The binder covered a largely helical surface of the flagellar basal body rod protein FlgB from a Planctomycetota bacterium, where leucines and other nonpolar side chains lay among charged residues. All structures and outcomes here were computed; none was measured.

Target sequence: MDVSGNNGRLLVNLMSAAARRAEVIANNIANQNTPGFKRSTVEFEDLLARELRSGASGRDLLALAPEEQIDLVSPSNGEGNNVHMELETNAMNQNRLMYETYSAILKTRMELIRASIEESR

Starting minibinder, 69 residues: DDEEEEELIFLYLFFIYLRTGDKEIFEAALQMAKKDPDLINFIRDDIEDYENNDLIKKFLKELKEALKK

Modelled complex:
């Protein structure tokens, strides 16, 4: 039994988390000089890993949502801002690559499904 | 259902490893692929059109090399 719908939903969830992460990182970058600003992060793949280690079923993981968190651990500068531009830029680049990867896989899967349907017409 | 769950779990492990680099996640995926080599074919068929994606190519190489050992 092909469950490409669940696999597609996994990819959509990963893409949604990456999109939210891009917004959060962009906001951190925009506030690199804002006194008192605390950066935020989005966790998702680490949450998936923890739930898998706990024995969660694959279907239970489809309901898991990304978690946005304020980072209170990273060192702050003299104005209370904990944004580190090189780290934010690297995170944005990594996140963009992951989003492009998820998107390309989903696009290919949708094209294969469409071709199969058109062939049956 | 057990086959569908296995494929879904393998996909999760694959994507988690791509994002995190977690070696325990890679090892779990390797053990699943050793028990059921068809799982690699399932991923490879979906991914092969993305050969210009360096992360995917690197992961598949690492997994294939690990399976030879």
């Amino acid at each position: 039994m092909d469950v490409s719908g669940n696999n597609g939903r996994l990819l959509v969830n990963l893409m949604s988390a990456a999109a939210r992460r891009a917004e959060v990182i962009a906001n951190n970058i925009a506030n690199q000089n804002t006194p008192g600003f605390k950066r935020s992060t989005v966790e998702f793949e680490d949450l998936l890993a923890r739930e898998l280690r706990s024995g969660a079923s694959g279907r239970d993981l489809l309901a898991l949502a990304p978690e946005e968190q304020i980072d209170l651990v990273s060192p702050s500068n003299g104005e209370g801002n904990n944004v580190h531009m090189e780290l934010e830029t690297n995170a944005m680049n990594q996140n963009r690559l992951m989003y492009e990867t998820y998107s390309a896989i989903l696009k290919t899967r949708m094209e294969l499904i469409r071709a199969s349907i058109e062939e049956s017409r | 259902d057990d086959e569908e769950e296995e494929e879904l779990i393998f996909l999760y492990l694959f994507f988690i490893y791509l994002r995190t680099g977690d070696k325990e996640i890679f090892e779990a995926a390797l053990q699943m692929a050793k028990k059921d080599p068809d799982l690699i074919n399932f991923i490879r068929d979906d991914i092969e059109d993305y050969e210009n994606n360096d992360l995917i190519k690197k992961f598949l190489k690492e997994l294939k090399e690990a399976l030879k050992k």

The binder's first helix supplied most of the starting interface. Each step made one or more substitutions in the current lead, the best binder so far, and only improvements were carried forward.

T20E changed a first-helix threonine that grazed target Glu45 and Asp46. After the substitution, predicted affinity was lower. The variant could not be placed reliably, perhaps because the new carboxylate was repelled by those acidic residues.

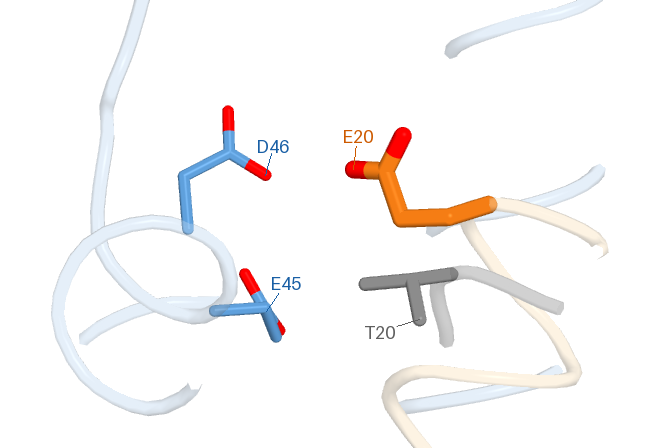
T20E near target Glu45 and Asp46, with the old side chain gray, the new one orange and target residues blue. These views use one predicted model apiece and draw its polar contacts as dashes; some don't hold up in repeat predictions, and the text doesn't count them.

D1E and Y50F altered loop residues with no lasting target contact. The variant brought no predicted gain or loss. Binder Phe50 settled against target Ala104 and Ile105, but the added nonpolar contact gave no evident benefit.

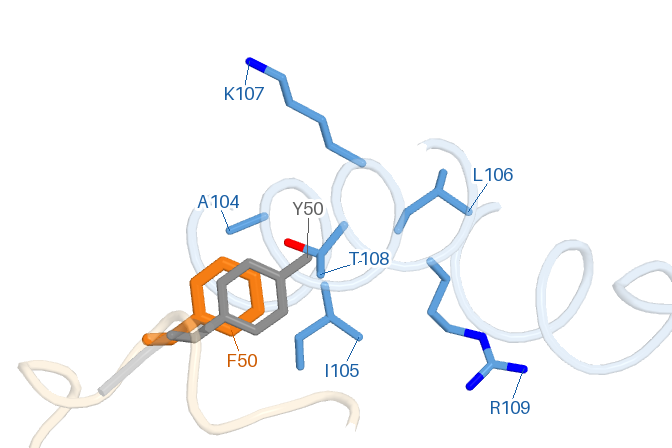
Y50F beside target Ala104 and Ile105.

E4R reversed the charge of a first-helix residue that did not engage the target. It probably made no difference to modelled binding. Binder Arg4 stayed unengaged too, although binder Ile16 picked up target Glu45.

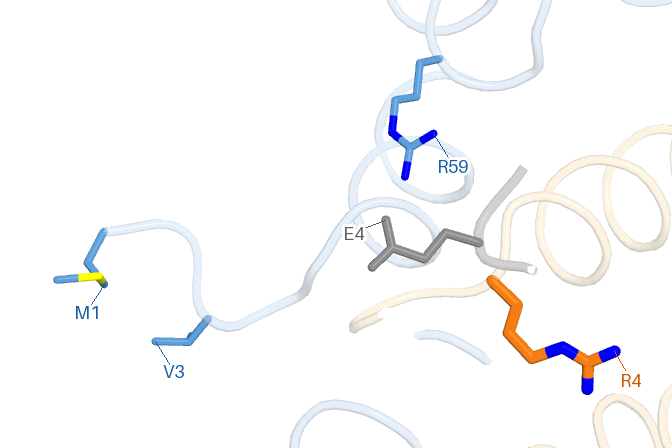
E4R with target Met1, Val3 and Arg59.

E7L and R19K came together in the first helix. Binder Glu7 had no stable partner, whereas Arg19 formed a salt bridge with target Glu45, hydrogen-bonded to Gln94 and lay against Met98 and the like-charged Arg21. With the current lead as the baseline, the pair lowered predicted affinity. No dependable pose emerged. Lysine keeps the charge but lacks arginine's flat, hydrogen-bonding guanidinium, a possible cause that could not be separated from E7L.

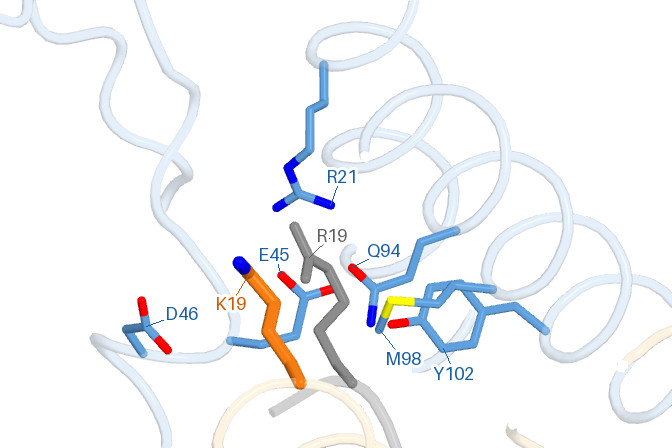
R19K among target Arg21, Glu45, Gln94 and Met98.

E24D shortened a second-helix residue salt-bridged to target Arg53, while F42R replaced a third-helix ring that brushed target Asn7 and Arg109. The variant was predicted to perform on par with the current lead. Binder Asp24 hardly reached Arg53 and Arg42 found no partner, suggesting that this bridge was dispensable.

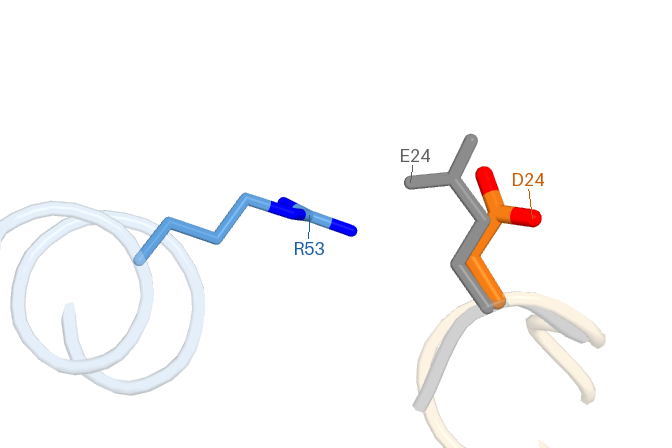
E24D beside target Arg53.

D1T changed the binder's first residue, which had no regular target partner. According to the model, binding was unaffected. The threonine only skimmed target Arg59, consistent with a peripheral position.

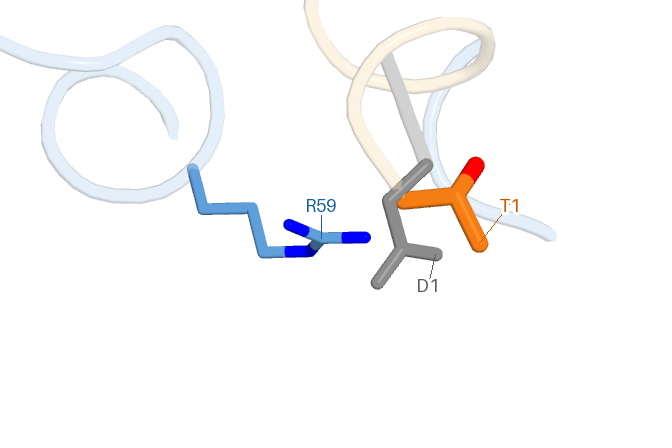
D1T near target Arg59.

R19H replaced only the arginine that bridged to target Glu45 and touched Arg21, Gln94 and Met98. Afterwards, computed affinity was lower. The pose was uncertain, but histidine, shorter and mostly neutral, would probably not sustain the salt bridge.

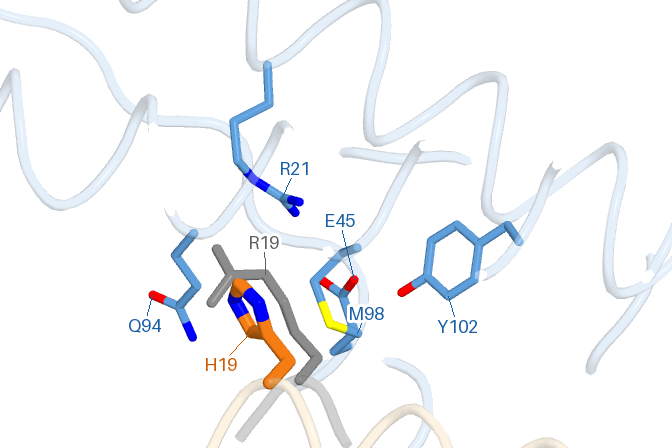
R19H with target Arg21, Glu45, Gln94 and Met98.

Y12T removed a first-helix ring resting on target Leu10, Leu48 and Leu61. The variant was a keeper, predicted to bind far better, and became the current lead. Binder Thr12 met target Leu48, Leu52 and Leu61, while binder Leu8 gained target Leu62 and binder Leu13 gained Leu52. The smaller side chain may have let the helix seat more snugly on these leucines.

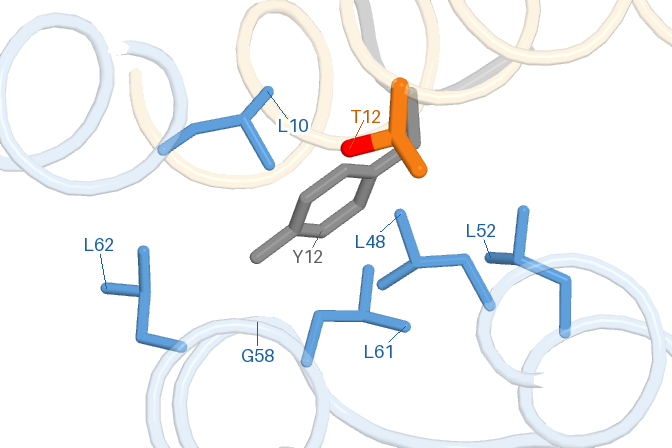
Y12T among target Leu10, Leu48, Leu52 and Leu61.

R19T and F42L replaced the arginine paired with target Glu45 and the ring lightly touching target Asn7 and Arg109. Together they were expected to impair binding severely. Binder Thr19 touched Glu45 without a charge to offer, and Leu42 grazed Asn7. Binder Glu24 and Asp46 also lost their bridges to target Arg53 and Arg109; new hydrogen bonds from binder Glu4 to target Asn6 apparently did not compensate.

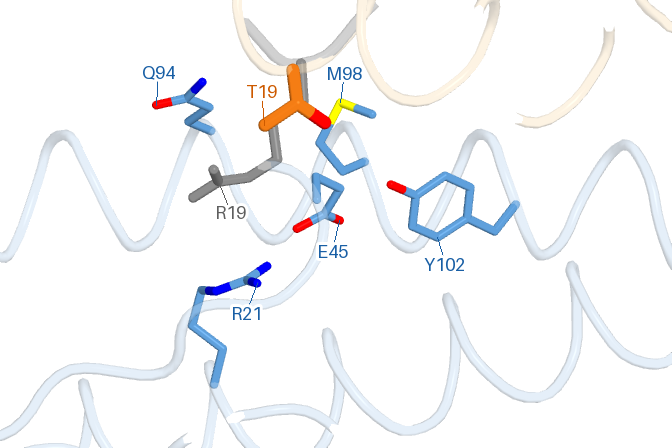
R19T near target Arg21, Glu45 and Met98.

R19A trimmed the same arginine, with its contacts to target Arg21, Glu45, Gln94 and Met98, to a methyl side chain. Relative to the current lead, it lowered predicted affinity. Alanine still touched Glu45 and Met98, suggesting that packing could not replace arginine's charge and reach.

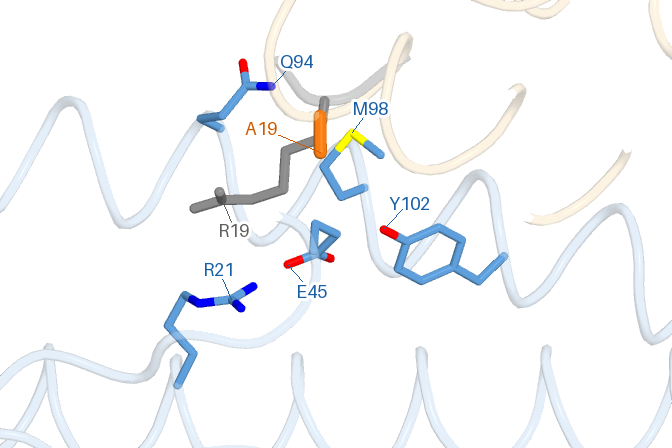
R19A with target Glu45, Gln94 and Met98.

L8I and L13F changed first-helix leucines, the former against target Asn6, Leu10, Gly58 and Leu62, the latter against Leu52. In the prediction, the variant performed far worse than the current lead. Binder Phe13 retained Leu52, but Ile8 reached only target Asn6 and Asn7, and binder Leu11 lost target Leu10. Reduced nonpolar packing around the beta-branched isoleucine was a plausible cause, though neither substitution was tested alone.

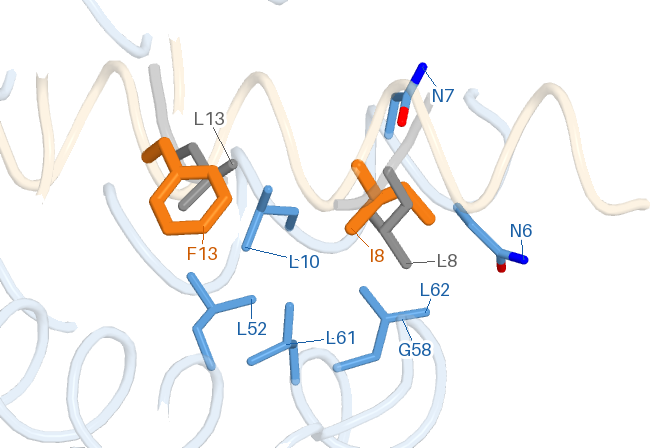
L8I and L13F with target Asn6, Leu10, Leu52 and Leu62.

F15I removed a first-helix ring nestled among target Leu10, Leu11, Leu14, Tyr102 and Ile105, while D22V removed a loop charge paired with target Arg53. According to the model, binding decreased. Binder Ile15 kept only Leu14 and Tyr102, Val22 had no partner, and the salt bridges from binder Glu24 and Asp46 disappeared. Poorer filling and lost charge pairs may both have outweighed new packing elsewhere.

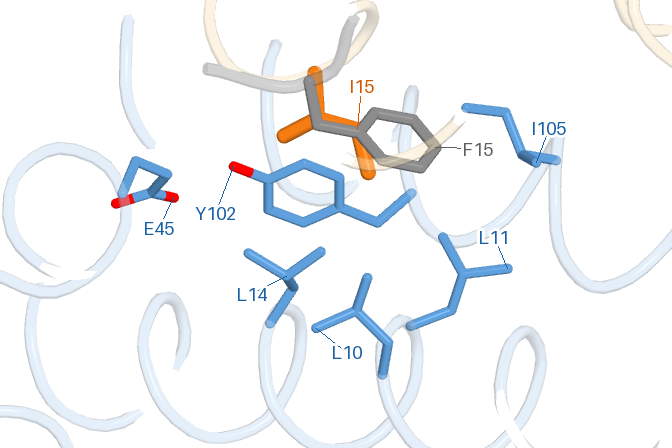
F15I among target Leu10, Leu14, Tyr102 and Ile105.

F15Y added a hydroxyl to that ring in its nonpolar cleft, and I16V shortened its neighbour on target Leu48 and Ala49. After these substitutions, predicted affinity was higher, and both were carried forward. Binder Tyr15 and Val16 kept their predecessors' partners while some packing elsewhere was lost, so the contacts did not explain the gain.

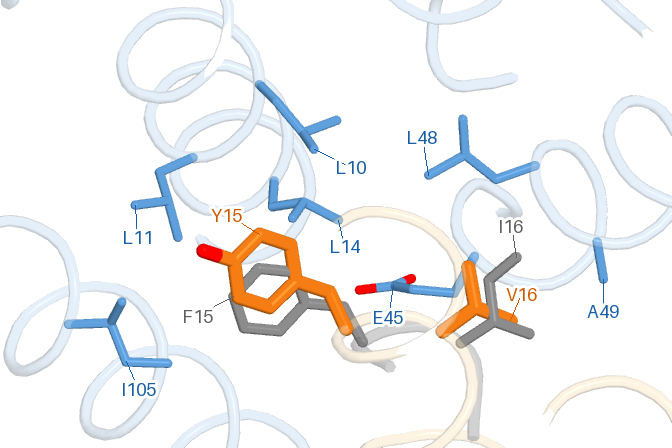
F15Y and I16V with target Leu14, Leu48, Ala49 and Ile105.

E7T replaced a glutamate by then hydrogen-bonded to target Asn7, and L8F enlarged the leucine on target Asn6, Leu10, Gly58 and Leu62. This variant was kept as the current lead, with better predicted binding. Binder Thr7 made no lasting contact, but Phe8 added target Asn7 and Leu61. Binder Tyr15 gained a hydrogen bond to Asn7, and Val16 reached target Leu52. The ring probably filled its site more fully, although the credit belonged to the pair.

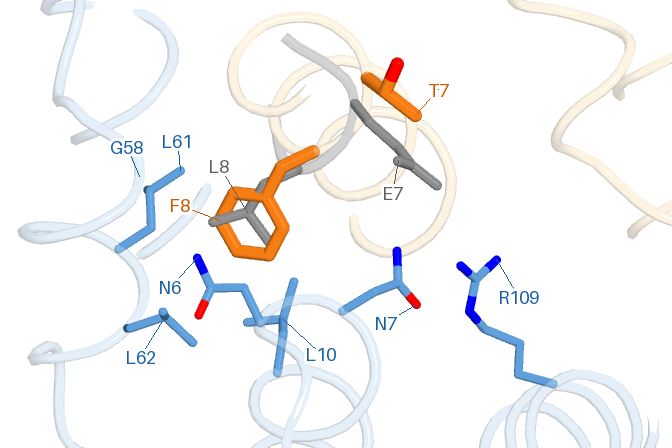
L8F and E7T near target Asn7, Leu10, Leu61 and Leu62.

T7Q lengthened a side chain that stood clear of the target. It was expected to impair binding. The glutamine also stayed clear; binder Asp46 regained its bridge to target Arg109, while binder Arg44 lost target Leu112. These indirect shifts offered no clear explanation.

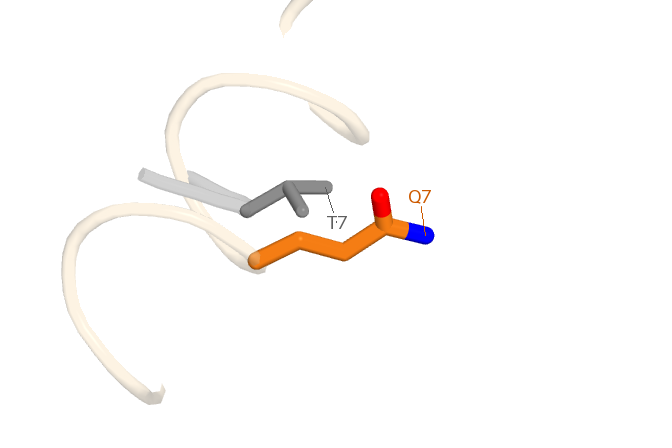
T7Q, with no target residue close enough to draw.

I9V shortened a first-helix residue lying on target Leu52, and D46E extended a loop residue grazing target Thr108. With the current lead as the baseline, they lowered computed affinity. Binder Glu46 bridged to target Arg109 and touched Leu112, but Val9 scarcely reached Leu52 and binder Arg44 lost Leu112. The lost packing may have outweighed the bridge.

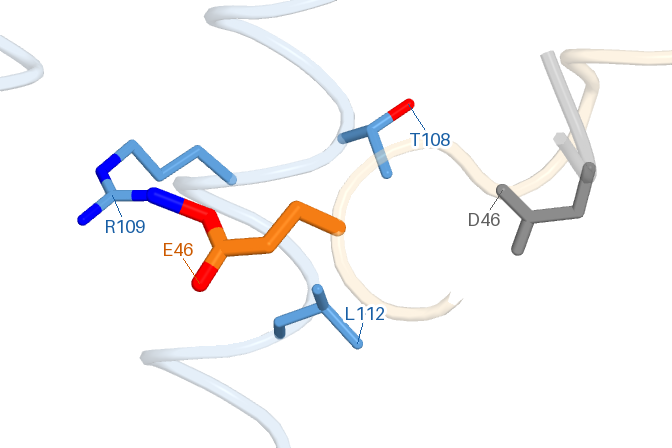
D46E near target Thr108, Arg109 and Leu112, with the old binder laid onto the new pose.

E5D shortened a first-helix glutamate hydrogen-bonded to the backbone of target Gly58, and D46E again lengthened the aspartate beside target Thr108. The variant was predicted to perform worse than the current lead. Binder Asp5 lost that bond, presumably for lack of reach, while Glu46 bridged to target Arg109 and made a backbone hydrogen bond with Thr108. Binder Arg44 again left target Leu112, so D46E itself may have carried a cost.

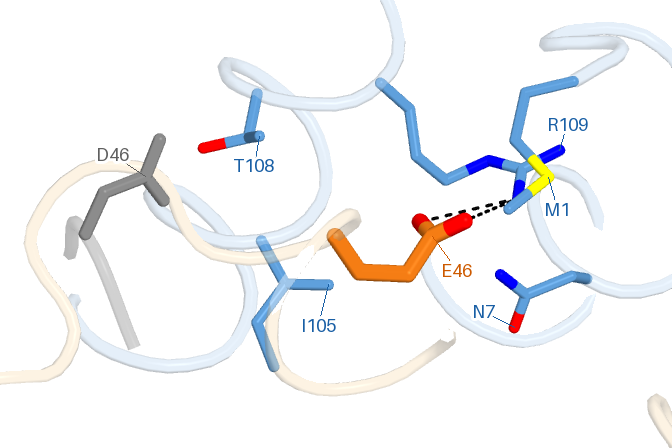
D46E near target Ile105, Thr108 and Arg109, with the old binder superposed on the new pose.

F8M exchanged the ring contacting target Asn6, Asn7, Leu10, Gly58, Leu61 and Leu62 for a flexible chain. According to the model, this decreased binding. Methionine missed Asn7 and Leu61, as leucine had, and binder Val16 lost target Leu52. This supported the idea that a broad ring filled the site better.

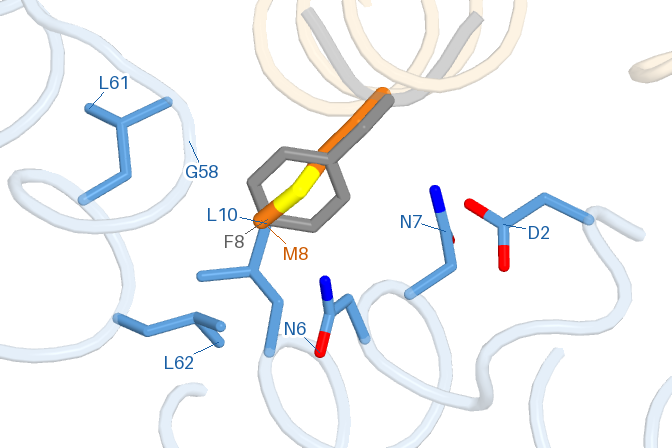
F8M among target Asn7, Leu10, Leu61 and Leu62.

Y15Q replaced the tyrosine that hydrogen-bonded to target Asn7 and lay against Leu10, Leu11, Leu14 and Ile105; D22P replaced the aspartate paired with target Arg53. Afterwards, predicted affinity was far lower. The binder sat differently, with Gln15 touching Ile105 and hydrogen-bonding to target Arg109, and Pro22 disengaged. Losing the ring, losing the charge or stiffening the loop could each have contributed.

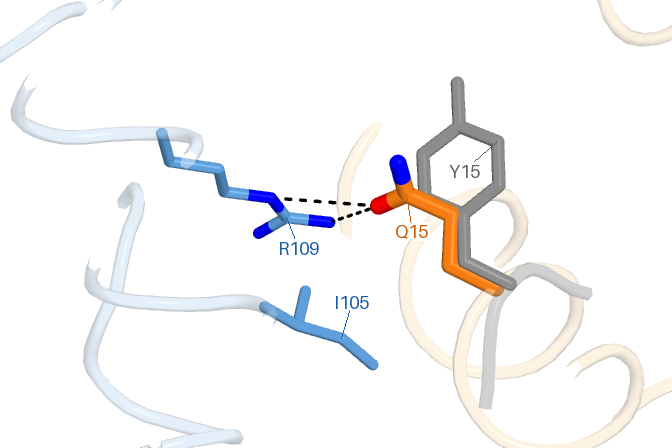
Y15Q near target Ile105 and Arg109, with the old binder overlaid on the new pose.

The best design carried E7T, L8F, Y12T, F15Y and I16V. It had a confidently modelled interface and was predicted to bind far better than the starting binder.

Final sequence: DDEEEETFIFLTLFYVYLRTGDKEIFEAALQMAKKDPDLINFIRDDIEDYENNDLIKKFLKELKEALKK

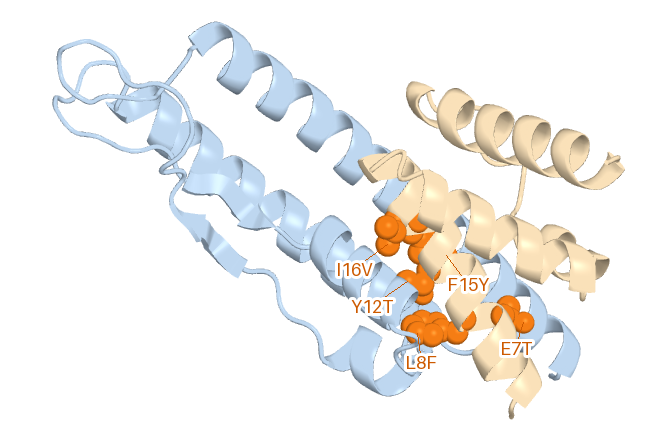
The whole final complex, with the target pale blue, the binder pale orange and side chains that differ from the start as orange spheres.

Overall, the predictions favored a first helix fitted closely to the target's leucines. They preferred phenylalanine at binder position 8, against target Leu10, Leu61 and Leu62, and a small threonine at position 12, against Leu10, Leu52 and Leu61, the clearest gain from a lone substitution. They also favored an aromatic ring at position 15, between target Leu14 and Ile105, with a compact nonpolar neighbour at 16, although those positions were changed only in combinations. At position 19, arginine paired with target Glu45, and every variant lacking it fared worse.

The predictions argued against a bulky tyrosine at binder position 12, nonaromatic residues at 8 or 15, glutamine at 7, and an acid at 20 beside target Glu45 and Asp46. Variants that shortened binder Glu5 or Ile9, or removed the bridge from binder Asp22 to target Arg53, also fell behind, though always with another substitution present. Adding a salt bridge to target Arg109 was never enough to improve predicted binding.